Q: The target is the Klebsiella lipoprotein YedD: MMKKIVMAGALLTLAGCVQVDTYEAVVKAPAPAGLEGFWQSKGPQSAMVSPEAIATFIVTKDGDTLDCRQWQRVIAEPGKLMNRDNQVYNVTSSLDIYPIERNGNTLEYDRMTLTRVERLTPECEQAWKKNQTVSTTAQ

The starting nanobody, numbered sequentially, is: QLQLVESGGGLVQAGGSLRLSCTASGSVPSMGWFRQGPGKEREFVAYIFLDDGGTYYADSVKGRFTISRDNAKNTLYLQMNSLKSEDTAVYYCAAALRRSSFNLVWGKGTRVTVSS

Predicted structure:
Amino acid sequence: MMKKIVMAGALLTLAGCVQVDTYEAVVKAPAPAGLEGFWQSKGPQSAMVSPEAIATFIVTKDGDTLDCRQWQRVIAEPGKLMNRDNQVYNVTSSLDIYPIERNGNTLEYDRMTLTRVERLTPECEQAWKKNQTVSTTAQ
Amino acid sequence: QLQLVESGGGLVQAGGSLRLSCTASGSVPSMGWFRQGPGKEREFVAYIFLDDGGTYYADSVKGRFTISRDNAKNTLYLQMNSLKSEDTAVYYCAAALRRSSFNLVWGKGTRVTVSS
């Protein structure tokens, strides 16, 4: 038993010692029960940002994700769910690693409280469709 | 820990100009300016994304204010021209730590007072 764990190269992990080598090496985990769906901030991403600043997080049953932030422009990051040490994370294609805590119909994600929604914004729906088109081109 | 230090605030007559500076202690993907006037809620002023250099402004300041960045100095600027009394506010520098996140880190602010 040993705890010689974290080496340099994971400078941006915020969940204490969580690191990945490359996005391609991340082993995608299926969504735990209740996590699949569309999750969205109810107001601004923080109290100090515009009311138009909307965060949307999409989770599929297979553990594919989209982190879609909109304010001034739309930034959509595809990702994978990852299980590590009894904690579920979203790992984005830019290698940001976010712990996920679900409490019923709310998620704690990137220091935001997200709630389940049934419909995406038009902007994030477009980004999601584009993401799925890219995913289907791998033959 | 990222730190943001604003400077350049002061008293200026209407129609005048002022340049605010904000020095970041490290590299960030995007930065901007917000302000809070007397008795008002904080509002967006200007923002710059460093990946593509894109800039965005509140309608109330378009054509009068210019946001810019000196990457070598990690310093954000706000050039404020044609100042009006309604521009009186505490101006806050803000920065994102991650490319897509708007959980911003905030400076302590610098006061701008525009006298008529």

A: All structures and binding changes here are computed predictions, not laboratory measurements.

Q: How does a candidate with D51→L, R99→M and N103→R in the binder fare?

A: It comes out behind the starting sequence in the prediction. Binder positions 51 and 99 lose their salt bridges to target R73 and E77. The new R103 pairs with target D110 but sits near the like charge of R111, and the pose shifts. Any of these could contribute.

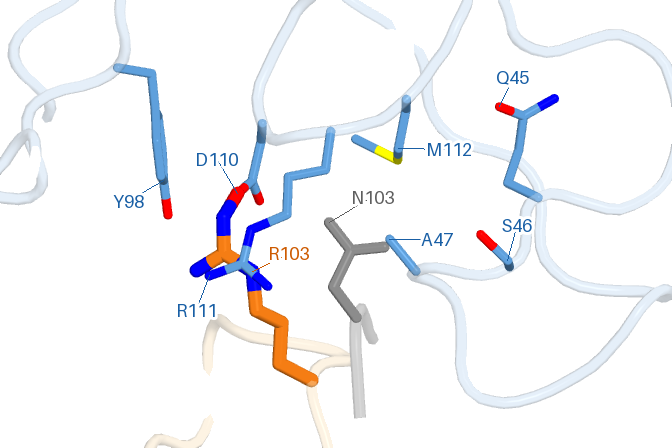
N103→R near target D110 and R111, with the old side chain gray, the new one orange and target residues blue. These views use one predicted model apiece and draw its polar contacts as dashes; the text counts only contacts that most of the models share.

Q: What about Y47→R, Y56→N and L104→I?

A: These are expected to reduce affinity sharply. The two tyrosines pack against target W71 and Q72 respectively, while binder L104 has no steady contact. Lost aromatic packing is a plausible cause, but the candidate has no reliable pose to inspect.

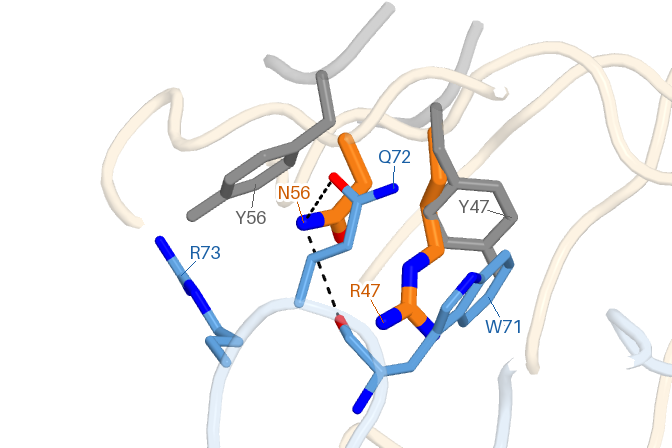
Y56→N and Y47→R beside target W71, Q72 and R73.

Q: And N103→H alone?

A: It is expected to enhance affinity, and this candidate becomes the parent sequence. Histidine keeps the hydrogen bond to the backbone of target D110 and adds packing against A47, D110 and R111. That broader fit apparently outweighs the loss of two other hydrogen bonds to D110, from binder positions 101 and 103.

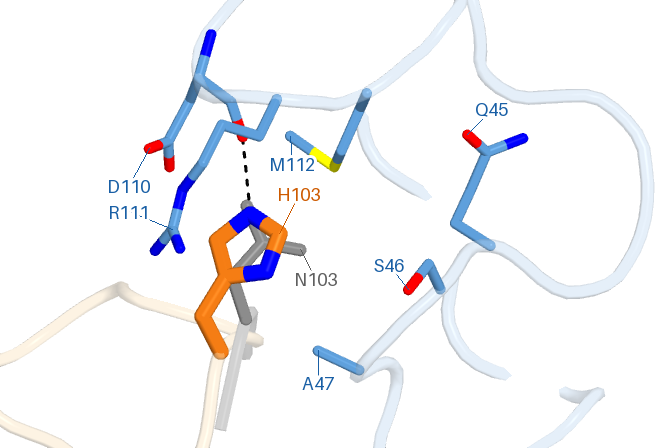
N103→H among target A47, D110 and R111.

Q: What do P29→A, L97→V and R99→M do on top of that?

A: Together they come out ahead in the prediction, and all three carry forward. Methionine packs on target I75, giving up arginine's salt bridge to E77 but also its proximity to the positive R73. Binder Y56 picks up packing on target R73, and binder H103 another hydrogen bond to D110. Positions 29 and 97 make no steady contact before or after, though indirect effects remain possible.

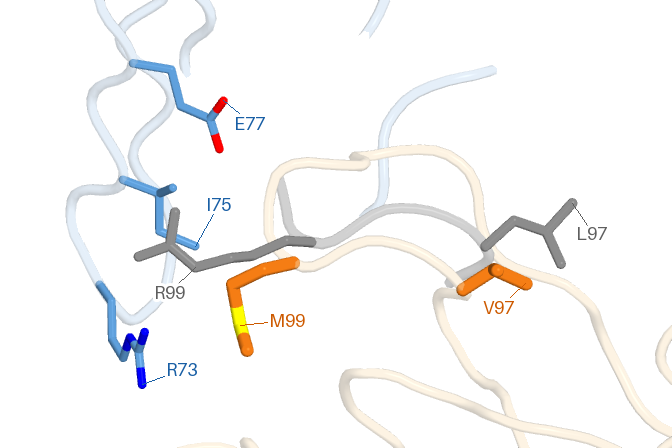
R99→M and L97→V with target R73, I75 and E77.

Q: How does Y56→Q compare with this parent sequence?

A: It falls far behind in the prediction. Tyrosine rests against both target Q72 and R73, whereas glutamine keeps only Q72. Since this is the only change, it suggests that the broad ring supplies something a flexible amide cannot.

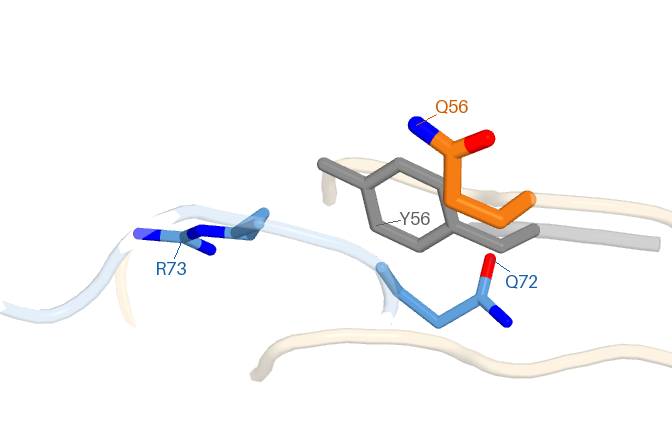
Y56→Q beside target Q72 and R73.

Q: Suppose the changes are Y56→H, M99→G and F102→H.

A: Affinity is expected to drop steeply. Binder F102 nestles among target M48, V49, A53, I54, A55, R69, Q70 and M112, with a backbone hydrogen bond to V49. The more polar histidine keeps only part of this largely hydrophobic pocket and loses that bond. Meanwhile, H56 loses target R73 and G99 only grazes target I75, so the cost may be shared.

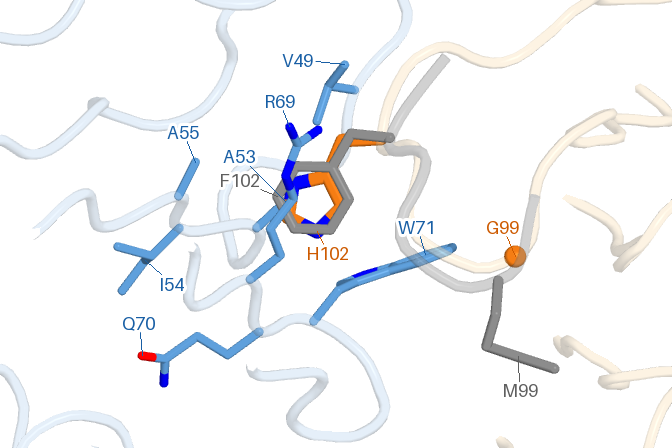
F102→H and M99→G with target V49, A53, I54 and R69.

Q: What happens with D52→S, Y56→R and S100→V?

A: The prediction puts this candidate behind. Valine packs on target I75 and E77, which serine only brushes, and its backbone bonds to R69. However, binder position 52 loses its salt bridge to target R73, and R56, despite bonding to the backbone of target Q72, lacks tyrosine's packing on R73. The losses seem to outweigh the gains.

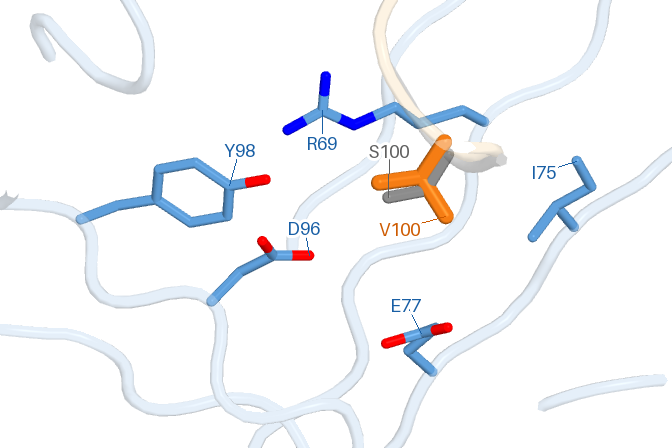
S100→V near target R69, I75 and E77.

Q: And D52→Q, M99→R and S100→N?

A: This combination is expected to enhance affinity and becomes the parent sequence. Arginine restores the salt bridge to target E77 while packing on I75, although it again lies near R73. Binder N100 also settles against I75. These gains may offset the R73 contacts lost by binder positions 52 and 56, but no single change can take the credit.

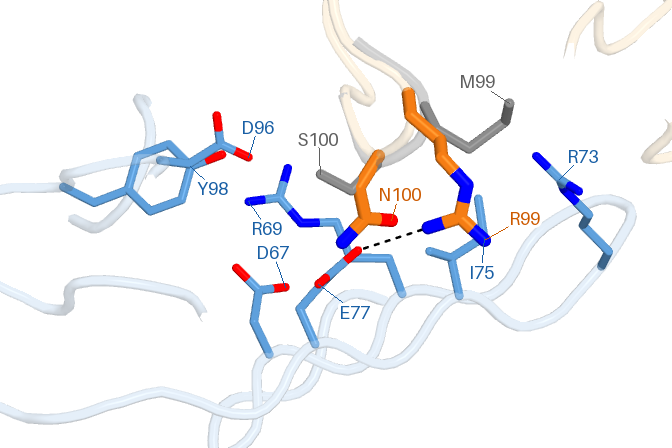
S100→N and M99→R with target R73, I75 and E77.

Q: Where do R99→P, N100→S and H103→F land?

A: Far behind in the prediction. Proline loses the salt bridge to target E77 and hardly reaches I75. Phenylalanine still meets target A47 and R111 but cannot make histidine's hydrogen bonds to the backbones of A47 and D110. Serine keeps the I75 packing and adds a backbone bond to target R69, making it a less obvious culprit.

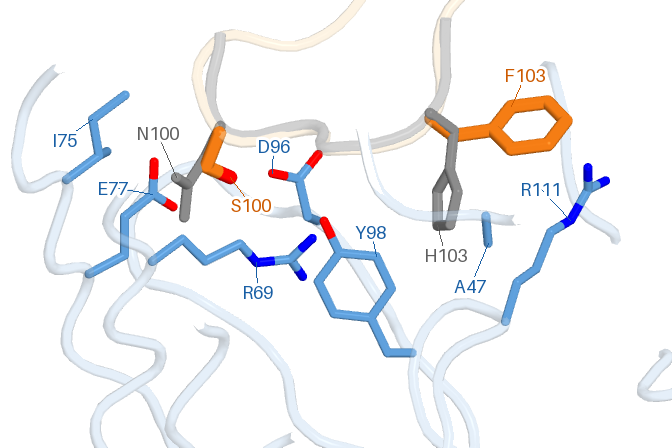
H103→F and N100→S with target A47, R69, I75 and R111.

Q: What about G53→L, N100→Y and F102→H?

A: They are expected to reduce affinity greatly. In the parent sequence, G53 skims target R73, N100 lies against I75 and F102 fills its pocket. Extra bulk at the first two sites or polarity at the third could interfere, but the modelled pose is too uncertain to tell.

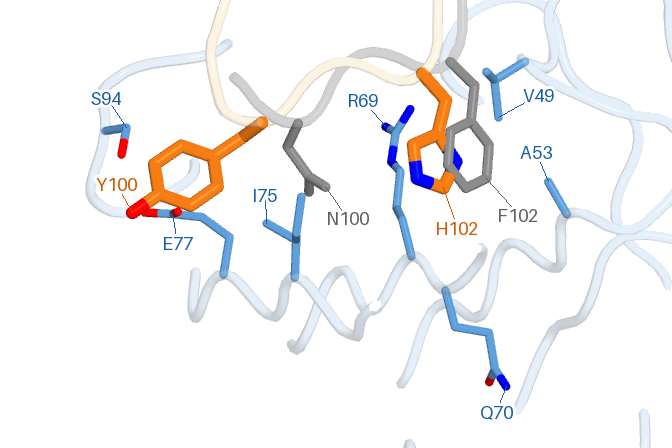
F102→H and N100→Y with target V49, A53, R69 and I75.

Q: How do F49→A, S101→Y and H103→I fare?

A: The candidate trails by a wide margin in the prediction. Alanine gives up the packing on target Q72 and R73, and isoleucine loses histidine's hydrogen bonds. Tyrosine reaches target W71 and I75, where serine only grazes R69, but the pose shifts and binder F102 loses its backbone bond to target V49. New contacts need not compensate for disturbing existing ones.

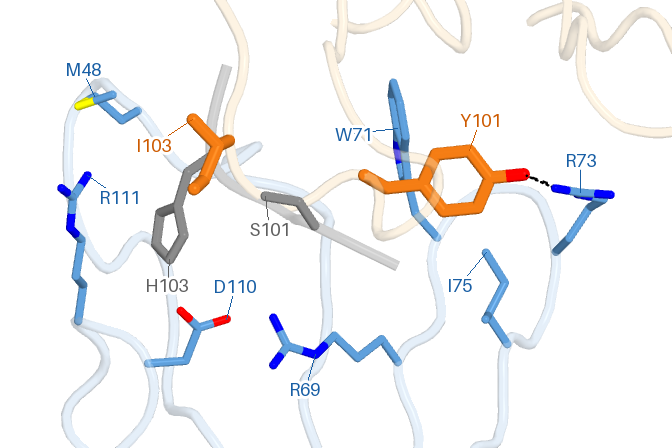
H103→I and S101→Y with target M48, W71, I75 and R111.

Q: And F49→D, R99→Y and H103→Y?

A: A large reduction in affinity is expected. The changes remove a ring lying on target Q72 and R73, the charge paired with E77, and the histidine bonded to A47 and D110. No dependable pose emerges, so what the replacements touch is unknown.

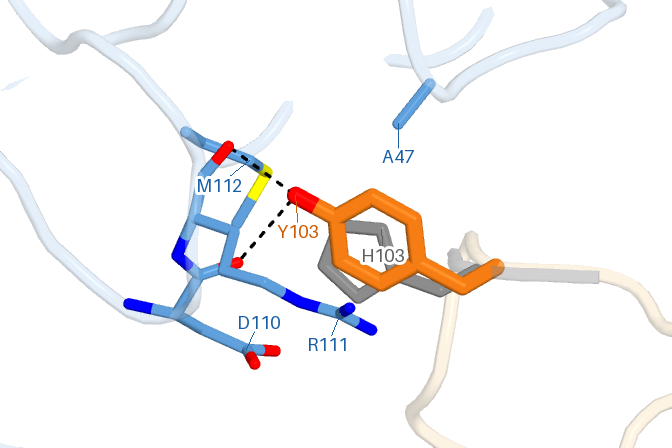
H103→Y near target A47, D110, R111 and M112.

Q: What does R99→S do by itself?

A: It comes out far behind in the prediction. Serine loses the salt bridge to target E77 and makes only glancing contact with I75 and R73. Relieving the repulsion from R73 apparently cannot repay the loss of arginine's reach and charge pairing.

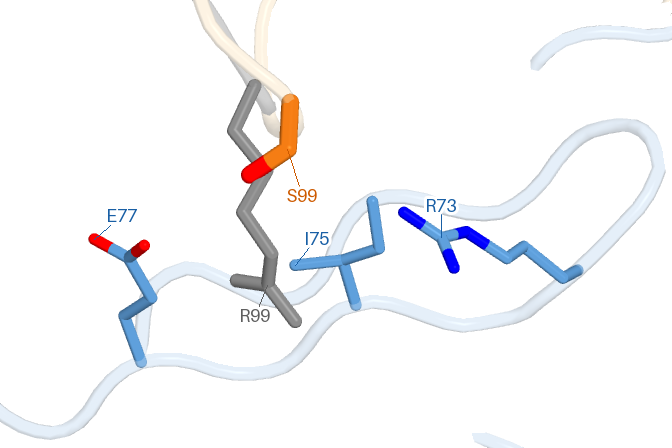
R99→S beside target R73, I75 and E77.

Q: What about S30→G, N100→S and H103→F?

A: These are expected to reduce affinity markedly. Binder position 30 has no steady contact either way, and position 100 stays against target I75. Phenylalanine packs more widely than histidine, adding target M48 and M112, yet loses the hydrogen bonds to A47 and D110. This hints that the bonds matter more than extra packing, although the change is not isolated.

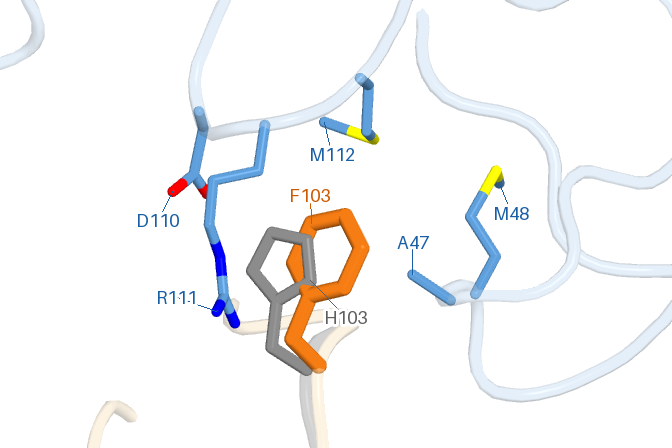
H103→F among target A47, M48, D110, R111 and M112.

Q: How does a candidate with M31→Q, N100→R and H103→N do?

A: The prediction places it far behind. Arginine keeps the contact with target I75 and adds salt bridges to D67, E77 and D96, though close to the positive R69. Asparagine loses histidine's bonds to the target backbone. Binder position 31 has no steady target contact, so any effect there is probably indirect. Added salt bridges do not guarantee a gain.

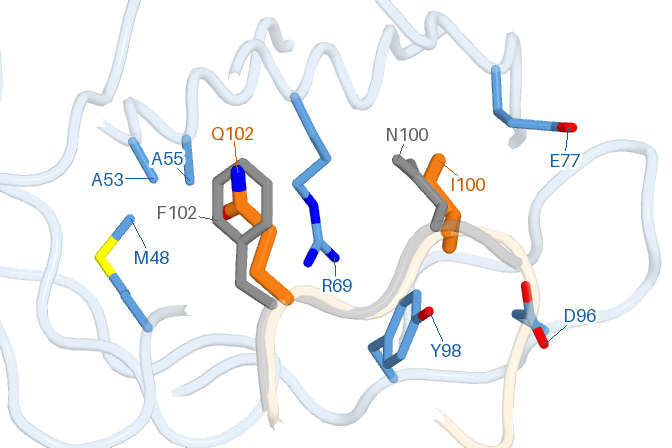
F102→Q and N100→I with target M48, A53, A55, R69 and E77.

Q: To keep the order straight, the candidate with D51→Y, N100→I and F102→Q comes just before that one. How does it compare with the same parent sequence?

A: Its affinity is expected to be much reduced. It removes the acid paired with target R73, the asparagine on I75 and the ring in the pocket around V49. Polar glutamine seems poorly suited to that pocket, but without a trustworthy pose this remains an inference. Neither candidate carries forward.

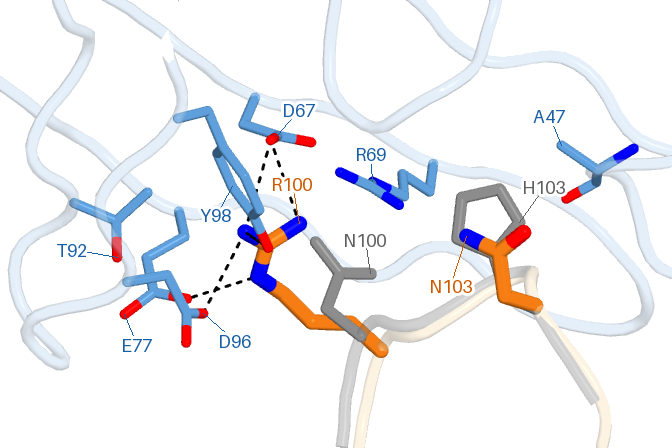
N100→R and H103→N with target A47, D67, R69, E77 and D96.

Q: And R99→Q alone?

A: It comes out behind in the prediction. Glutamine is longer than serine, but it too only brushes target I75 and R73 and forms no salt bridge to E77. Given that methionine appears in an improved candidate, firm packing on I75 may matter alongside charge.

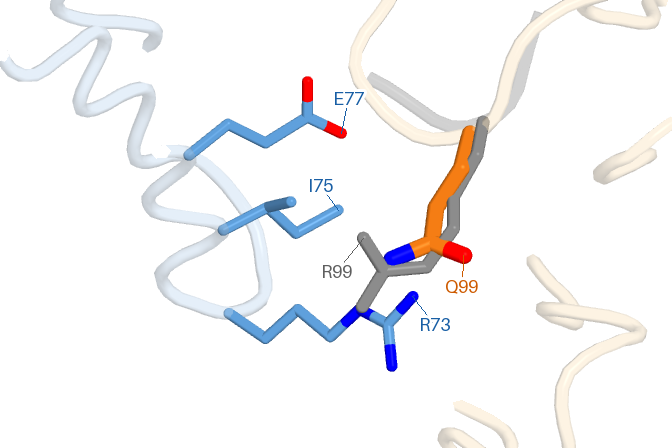
R99→Q beside target R73, I75 and E77.

Q: What do A29→R, V97→L and F102→L give?

A: They are expected to reduce affinity. Binder positions 29 and 97 still make no steady contact. Leucine preserves the backbone bond to target V49 and packs on V49, A53, A55 and R69, but loses M48, I54, Q70, W71 and M112. It seems to suit the pocket's chemistry while filling less of it.

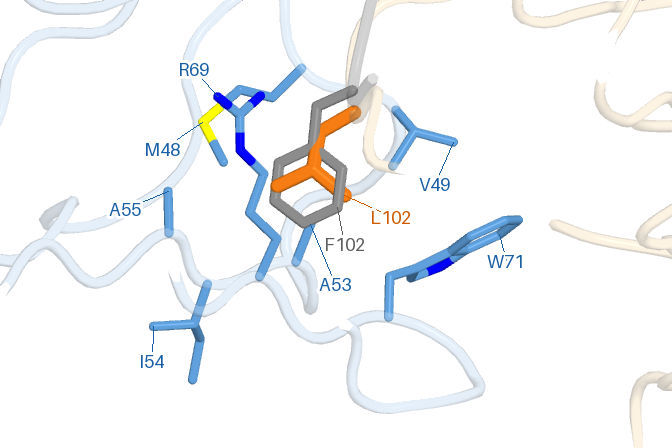
F102→L among target M48, V49, A53, A55 and R69.

Q: Which candidate is best overall?

A: The one carrying P29→A, D52→Q, L97→V, S100→N and N103→H relative to the start, with arginine back at 99. It comes out far ahead of the starting sequence in the prediction, with a confidently modelled interface.

Its sequence is: QLQLVESGGGLVQAGGSLRLSCTASGSVASMGWFRQGPGKEREFVAYIFLDQGGTYYADSVKGRFTISRDNAKNTLYLQMNSLKSEDTAVYYCAAAVRRNSFHLVWGKGTRVTVSS

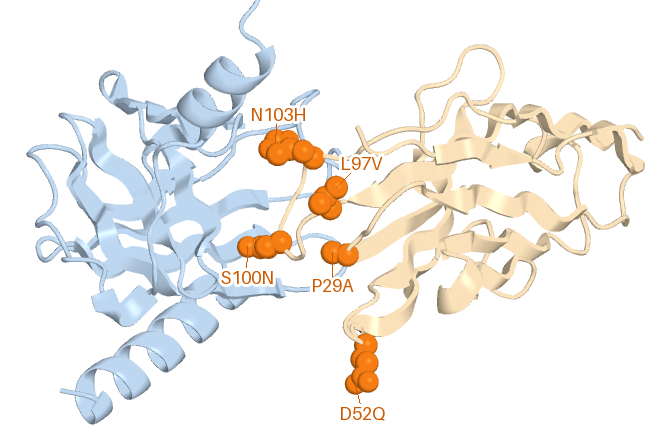
The whole final complex, with the target pale blue, the binder pale orange and side chains that differ from the start as orange spheres.

Q: What does this target want from a binder?

A: The predictions favor phenylalanine at binder position 102, filling the pocket around target V49, and histidine at 103, combining packing with hydrogen bonds to the backbones of target A47 and D110. At 99 they favor a long side chain on target I75, with arginine also reaching E77. Binder N100 packs alongside it, and binder R98 pairs with target D96.

They also favor an aromatic surface, made of binder F34, F44, Y47, F49 and Y56, against the target loop from W71 to R73, with binder D51 balancing the charge of R73.

The clearest things to avoid, judging from single changes, are glutamine at 56 and serine or glutamine at 99. Combined changes also argue, less directly, against a smaller or more polar residue at 102 and against trading the hydrogen bonds at 103 for hydrophobic bulk.